The target was UPF0223 protein SERP0684 from Staphylococcus epidermidis.

Target sequence: MEYQYPLDLDWTNDEMMKVIHFFNKIENYYEASVKGDEVLNAYKNFKHIVPGKADEKQIFKEFENKSGYNSYKVVQEIKKNPNQTLFSKDFD

Starting nanobody binder, numbered sequentially along the chain: QLQLVESGGGLVQAGGSMRLSCAASGSVDGYYVGWHRQAPGKQRELVAAIFGRHIVYDDSVKGRFTISRDNTKNTVYLQMNSLKVEDTAVYYCARNDIENLADTYWGQGTQVTVSS

The two are predicted to dock like this:
């Protein structure tokens, strides 16, 4: 299944890659598994590019509309479980 | 040292088609591989990129250009249709490791010239 990330054409190529990196970590959570610290590091880099809460919410909604993946939920779950290393949608 | 070799460029009439190839000496699977172009006197700009299942196009080429990847040949293609004079540029292939952004490799470029 192919889809496009919600990218801003005003971003530099490096900025686009950081946003892509973050959403790839979200995809790994849903499709396989992912290390929590890797998600949080990618999220930190994403926040340097999209620092506003309203803009973040819009971009996360656009990604969810295309992928079905809830980026906010993933980040919050990882933040709430600092002692857990590996995360996946199937962990419960 | 990773090498990227672009090929397939040349002269084409407006409205025509051309396919560019970017042959890598190492893997392209799992990497961000992009086509960029630089017209005389302009900055290099992203045209299209592929990373896993995800594809990015600049708005000026959407519907006309198609990027694709053959992992068995370590090659990324750019199919260019409905070419316009403003597509005239040197086209470069780049491979980036999204886990290490300083790890970027560029090809030497291939000239695409679109005549009216």
């Amino acid at each position: 299944m192919e889809y496009q990330y919600p990218l801003d054409l005003d971003w530099t190529n490096d900025e686009m890659m950081k946003v892509i990196h973050f959403f790839n970590k979200i995809e790994n959570y849903y499709e396989a598994s992912v290390k929590g610290d890797e998600v949080l590091n990618a999220y930190k880099n994403f926040k340097h590019i999209v620092p506003g809460k309203a803009d973040e919410k819009q971009i996360f909604k656009e990604f969810e509309n295309k992928s079905g993946y809830n980026s906010y939920k993933v980040v919050q779950e990882i933040k709430k479980n600092p002692n857990q290393t590996l995360f996946s949608k199937d962990f419960d | 040292q990773l090498q990227l070799v672009e090929s397939g460029g040349g002269l084409v009439q407006a409205g025509g088609s051309m396919r560019l190839s970017c042959a890598a000496s190492g893997s392209v699977d799992g990497y961000y591989v992009g086509w960029h172009r630089q017209a005389p006197g302009k900055q290099r700009e992203l045209v299209a990129a592929i990373f896993g299942r995800h594809i990015v196009y600049d708005d000026s080429v959407k519907g006309r250009f198609t990027i694709s990847r053959d992992n068995t040949k370590n090659t990324v293609y750019l199919q260019m249709n409905s070419l316009k004079v403003e597509d005239t540029a040197v086209y470069y292939c780049a491979r980036n490791d999204i886990e290490n952004l300083a790890d970027t490799y560029w090809g030497q470029g291939t000239q695409v010239t679109v005549s009216s």

All structures and binding outcomes here were computed predictions, not experimental measurements.

Trial 1 applied Ile98His + Glu99Leu to the binder's CDR3 loop. Both old residues touched target His21, with Glu99 also hydrogen-bonding to it and forming a salt bridge to target Lys25. The calculation disfavored the pair, so the starting design remained the baseline. No reliable binding pose emerged; losing either the nonpolar contact or the charge pair could have been responsible.

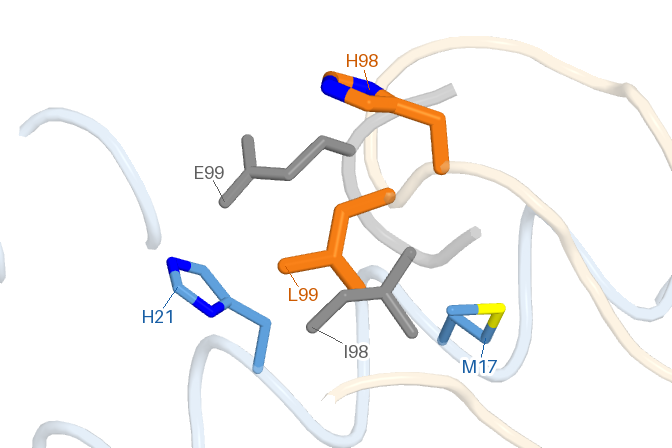
Ile98His + Glu99Leu near target Met17 and His21, with the old binder overlaid on the new pose, old side chains gray, new ones orange and target residues blue. These views use one predicted model apiece and draw its polar contacts as dashes; only those that persist from model to model count as bonds in the text.

Trial 2 made Tyr32Phe + Ile98Asn. Tyr32, in CDR1, hydrogen-bonded to target Asn13 and lay against Met17 and Ile20, while Ile98 met target His21. The variant was inferior by the score. Its placement was uncertain, perhaps because it both removed a bonding hydroxyl and made a nonpolar contact polar.

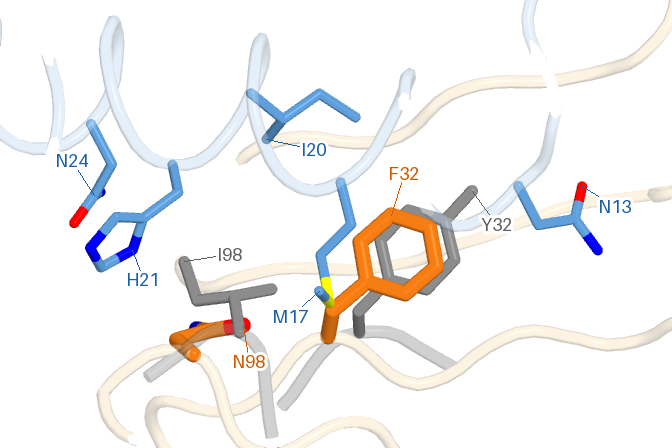
Tyr32Phe + Ile98Asn beside target Asn13, Met17, Ile20 and His21.

Trial 3 tested Arg53Gly + Leu101Pro. Arg53, in CDR2, hydrogen-bonded to target Tyr3 and paired with Glu27 and Glu31; Leu101, in CDR3, rested on target Met17 and Lys18. Predicted affinity was essentially unchanged, and the baseline stayed. Gly53 only grazed target Glu2, but the binder shifted, with Pro101 adding target His21 and binder His36 bonding to target Asn13. Such gains may have offset the lost salt bridges.

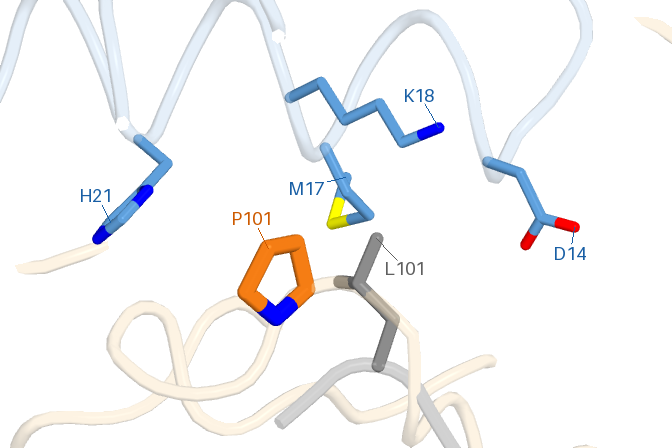
Leu101Pro beside target Met17, Lys18 and His21.

Trial 4 introduced Arg53Lys + His54Trp. Next to Arg53 and its two salt bridges, His54 contacted target Tyr3 and Tyr5 and hydrogen-bonded to both and to Glu27. The calculation strongly favored this pair, which became the baseline. Lys53 kept the bridge to target Glu31, touched Met1 and made a backbone hydrogen bond with Tyr3. Trp54 still bonded to target Glu27 and now spanned Tyr3, Tyr5, Ile20, Phe23 and Phe63. Filling this largely aromatic pocket plausibly helped, although the two edits were not separated.

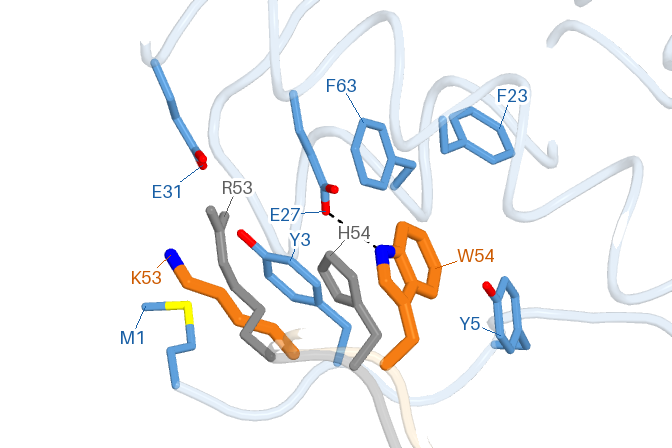
Arg53Lys + His54Trp among target Tyr3, Tyr5, Phe23, Glu27, Glu31 and Phe63.

Trial 5 made Ile98His + Leu101Ala. Ile98 now touched target Met17, His21 and Asn24, and Leu101 lay on target Met17 and Lys18. The edits were expected to reduce affinity greatly. The binder had no dependable pose, possibly because both changes withdrew nonpolar surface from around target Met17.

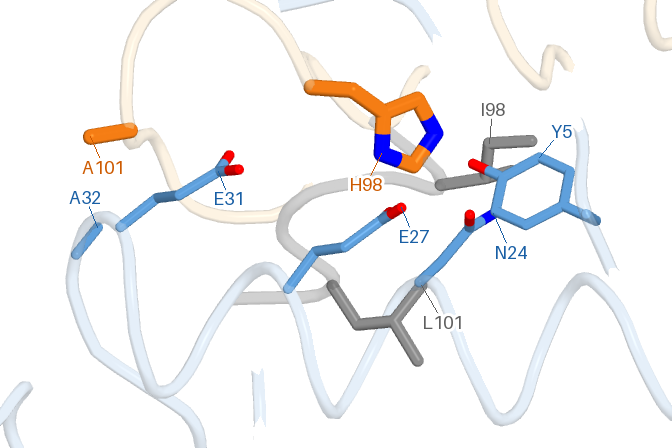
Ile98His + Leu101Ala, with the old binder overlaid on the new pose, near target Tyr5, Asn24, Glu27 and Glu31.

Trial 6 tested Trp54Thr + Val56Tyr. Trp54 occupied the aromatic pocket, and Val56 touched target Met16. By the score, the result was far inferior. No trustworthy pose was found. Threonine was probably too small for the pocket, and tyrosine may have been too bulky in place of valine.

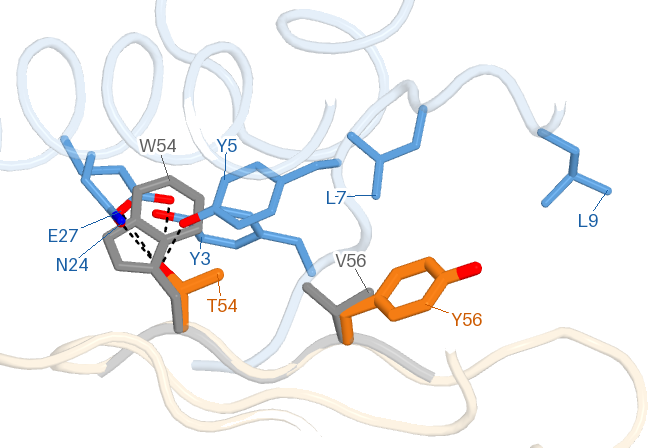
Trp54Thr + Val56Tyr, with the old binder overlaid on the new pose, near target Tyr3, Tyr5, Leu7 and Glu27.

Trial 7 combined Lys53Arg + Leu101Pro. Lys53 engaged target Met1, Tyr3 and Glu31, while Leu101 covered target Met17 and Lys18. The calculation showed no real preference, and the baseline was kept. Arg53 added a salt bridge to target Glu27, but Pro101 scarcely reached target Met17, and binder Asp58 approached the like-charged target Asp8. Small gains and losses may have cancelled.

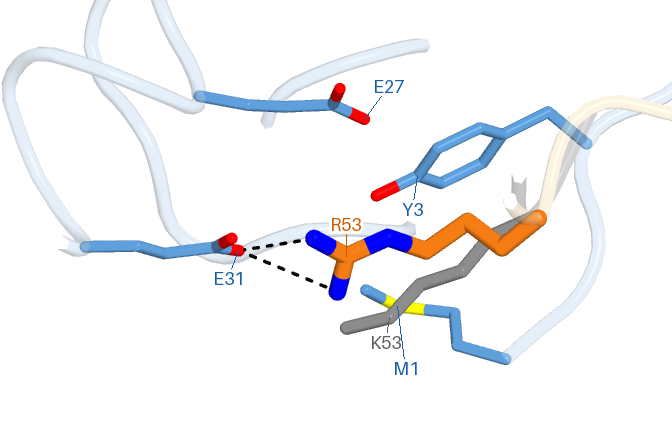
Lys53Arg with target Met1, Tyr3, Glu27 and Glu31.

Trial 8 introduced Tyr32Phe + Lys53Gly. Tyr32 hydrogen-bonded to target Asn13, and Lys53 held target Tyr3 and Glu31. This pair was heavily disfavored by the calculation. Phe32 retained only target Met17, Gly53 made no lasting contact, and in the shifted pose binder Trp54 lost target Ile20, Phe23 and its bond to Glu27. Removing two polar anchors together may have unseated the ring.

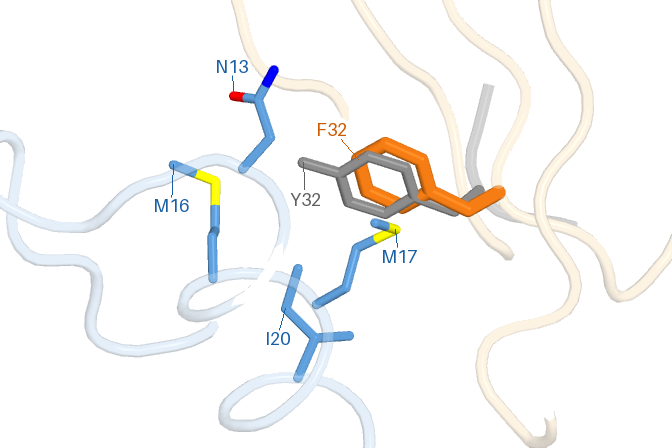
Tyr32Phe with target Asn13, Met16, Met17 and Ile20.

Trial 9 made Phe51Met + Trp54Leu in CDR2. Phe51 lay against target Ile20 and Asn24, beside the pocket holding Trp54. A large reduction in affinity was expected. Met51 kept the same partners, but Leu54 no longer reached target Tyr3 or Phe63, and binder Tyr32 lost its hydrogen bond. Aliphatic side chains seemed poor substitutes for broad rings here.

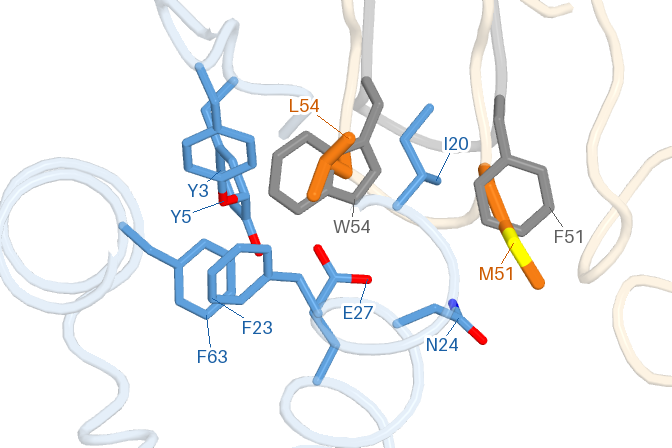
Phe51Met + Trp54Leu among target Tyr3, Tyr5, Ile20, Phe23, Asn24 and Phe63.

Trial 10 tested Tyr32Phe + Leu101Pro. Tyr32 contacted target Asn13, Met17 and Ile20, and Leu101 met target Met17 and Lys18. The variant was markedly inferior by the score. Phe32 lost target Asn13, Pro101 kept only target Met17, and binder Trp54 again slipped off target Ile20 and Phe23. Since proline had been tolerated in trials 3 and 7, the missing hydroxyl was the likelier cause.

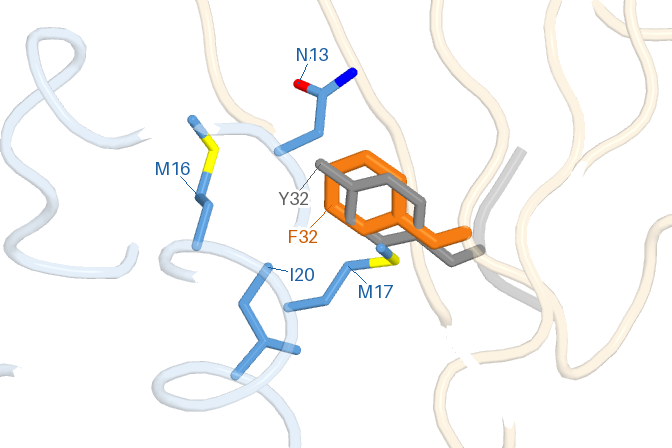
Tyr32Phe near target Asn13, Met17 and Ile20.

Trial 11 paired Trp54Phe + Leu101Pro. Trp54 filled the pocket and hydrogen-bonded to target Glu27; Leu101 touched target Met17 and Lys18. The calculation slightly favored the variant, and both edits entered the baseline. Phe54 kept all the pocket neighbors without the hydrogen bond, while Pro101 touched only target Met17. This suggested that aromatic packing mattered more than that bond, though the contacts did not explain the small gain.

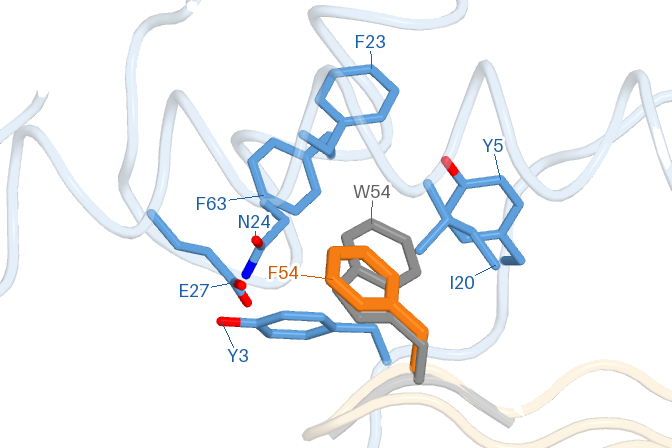
Trp54Phe among target Tyr3, Tyr5, Ile20, Phe23, Glu27 and Phe63.

Trial 12 made Phe54Trp + Ile98Leu. Phe54 sat in the pocket, and Ile98 lay on target Met17 and His21. The designs were comparable by the score, so the baseline stood. Trp54 regained the bond to target Glu27, and Leu98 added target Ile20. Both positions appeared to accept a similar hydrophobic side chain.

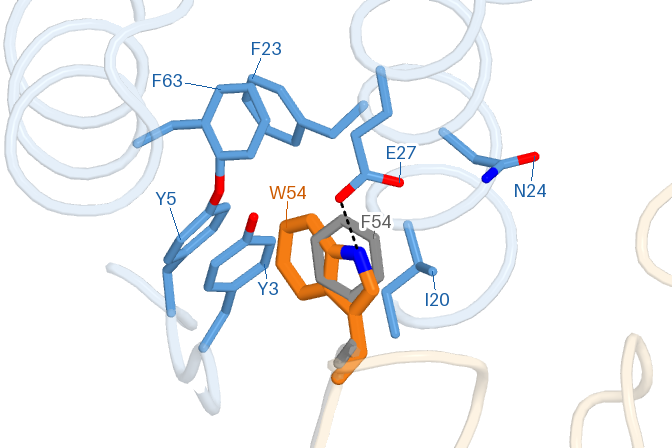
Phe54Trp with target Tyr5, Ile20, Phe23, Glu27 and Phe63.

Trial 13 introduced Tyr32Met + Ile98His. Both old residues touched target Met17, with Tyr32 also bonding to target Asn13 and Ile98 meeting target His21. The edits were expected to reduce affinity sharply, and the binder could not be placed reliably. Every variant with a polar residue at binder position 98 had behaved this way, but losing Tyr32 could also have accounted for it.

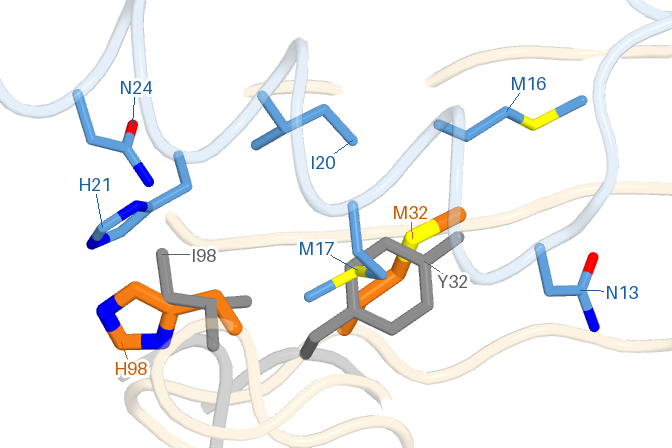
Tyr32Met + Ile98His near target Asn13, Met17, Ile20 and His21.

Trial 14 tested Lys53Arg + Phe54His. Lys53 paired with target Glu31, and Phe54 reached pocket residues including target Phe23 and Phe63. The calculation strongly disfavored this return to the starting residues, and no convincing pose resulted. Arginine had been tolerated in trial 7, which pointed toward the smaller, more polar histidine as a poor match for the pocket.

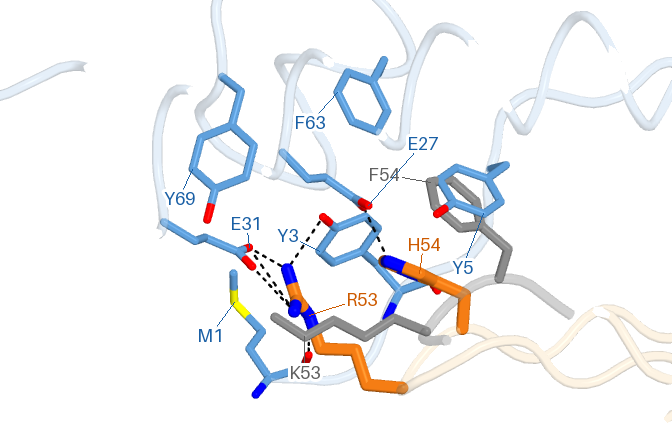
Lys53Arg + Phe54His near target Tyr3, Tyr5, Glu27, Glu31 and Phe63.

Trial 15 combined Lys53Gly + Phe54Trp. Lys53 contacted target Met1, Tyr3 and Glu31, next to Phe54 in the pocket. The result was inferior by the score. Gly53 made backbone hydrogen bonds with target Gln4 and Tyr5, and Trp54 reached target Leu7, but the Glu31 bridge vanished and binder Tyr32 lost target Ile20. The missing charge may have mattered in this setting, although glycine had carried no net cost in the rearranged interface of trial 3.

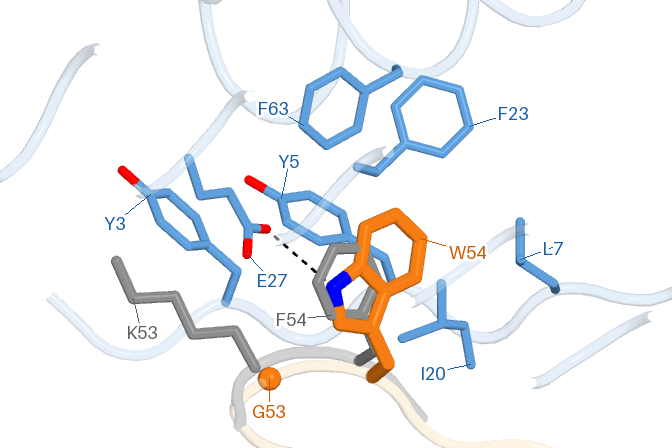
Lys53Gly + Phe54Trp among target Tyr3, Tyr5, Leu7, Phe23 and Glu27.

Trial 16 made Ile55Arg + Asn96Thr. Ile55, in CDR2, touched target Glu2 and shared a backbone hydrogen bond with Tyr3; Asn96, in CDR3, rested on target Met17. The pair was expected to enhance affinity and became the baseline. Arg55 lay against target Gln4, its backbone now bonding to Tyr5, while Thr96 kept target Met17. The altered pairing may have suited the target's N-terminal loop, but neither edit was tested alone.

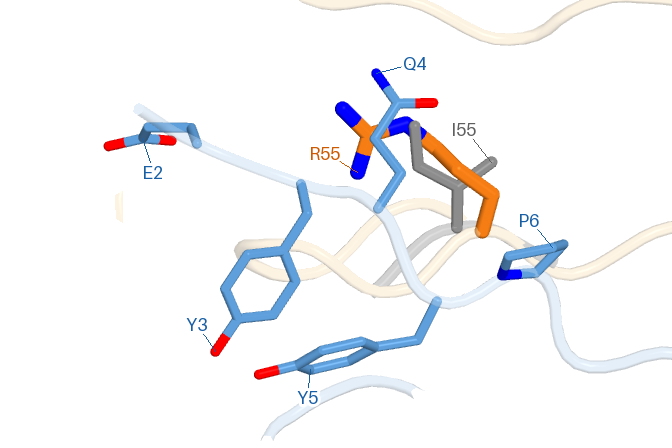
Ile55Arg alongside target Glu2, Tyr3, Gln4, Tyr5 and Pro6.

Trial 17 tested Phe54Trp + Arg55Tyr. Phe54 occupied the pocket, and Arg55 ran along target Gln4 and Tyr5. The calculation disfavored the change. Trp54 added target Tyr3, Leu7 and a bond to Glu27, while Tyr55 bonded to target Glu2 but lacked the backbone link to Tyr5. As tryptophan had been acceptable earlier, losing that link was a plausible cause.

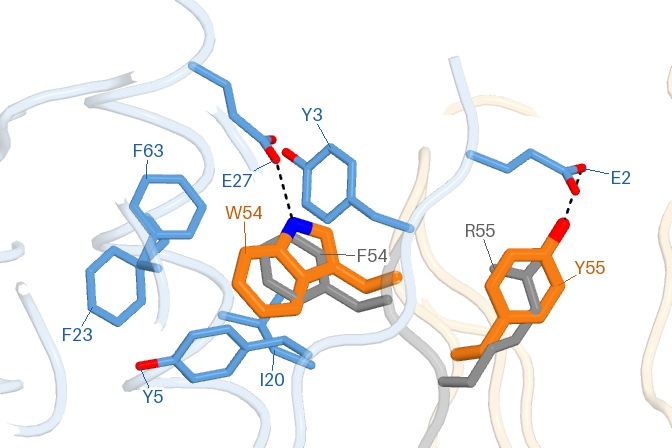
Phe54Trp + Arg55Tyr near target Glu2, Tyr3, Tyr5, Phe23 and Glu27.

The best design came from trial 16 and was far superior to the start by the score, with a confidently predicted interface. It carried Arg53Lys + His54Phe + Ile55Arg + Asn96Thr + Leu101Pro.

Final sequence: QLQLVESGGGLVQAGGSMRLSCAASGSVDGYYVGWHRQAPGKQRELVAAIFGKFRVYDDSVKGRFTISRDNTKNTVYLQMNSLKVEDTAVYYCARTDIENPADTYWGQGTQVTVSS

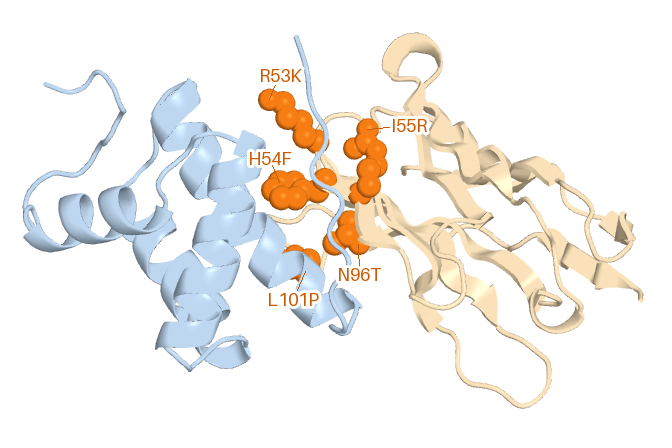
The whole final complex, with the target pale blue, the binder pale orange and side chains differing from the start as orange spheres.

Overall, the predictions favored phenylalanine or tryptophan at binder position 54, seated among target Tyr5, Ile20, Phe23 and Phe63. Beside it, they favored lysine or arginine at 53, facing target Glu31, and Arg55, introduced together with Thr96, pairing its backbone with target Tyr5. Along the target helix, the preferred designs kept binder Tyr32 bonded to target Asn13, Phe51 on target Ile20 and Asn24, isoleucine or leucine at 98 against target Met17 and His21, and Glu99 paired with target Lys25. Binder position 101 accepted leucine or proline. The predictions argued against histidine, threonine or leucine at 54, removing the hydroxyl at 32, polar residues at 98, tyrosine at 55, and glycine at 53 once the pocket was filled, with each of these preferences inferred from paired edits.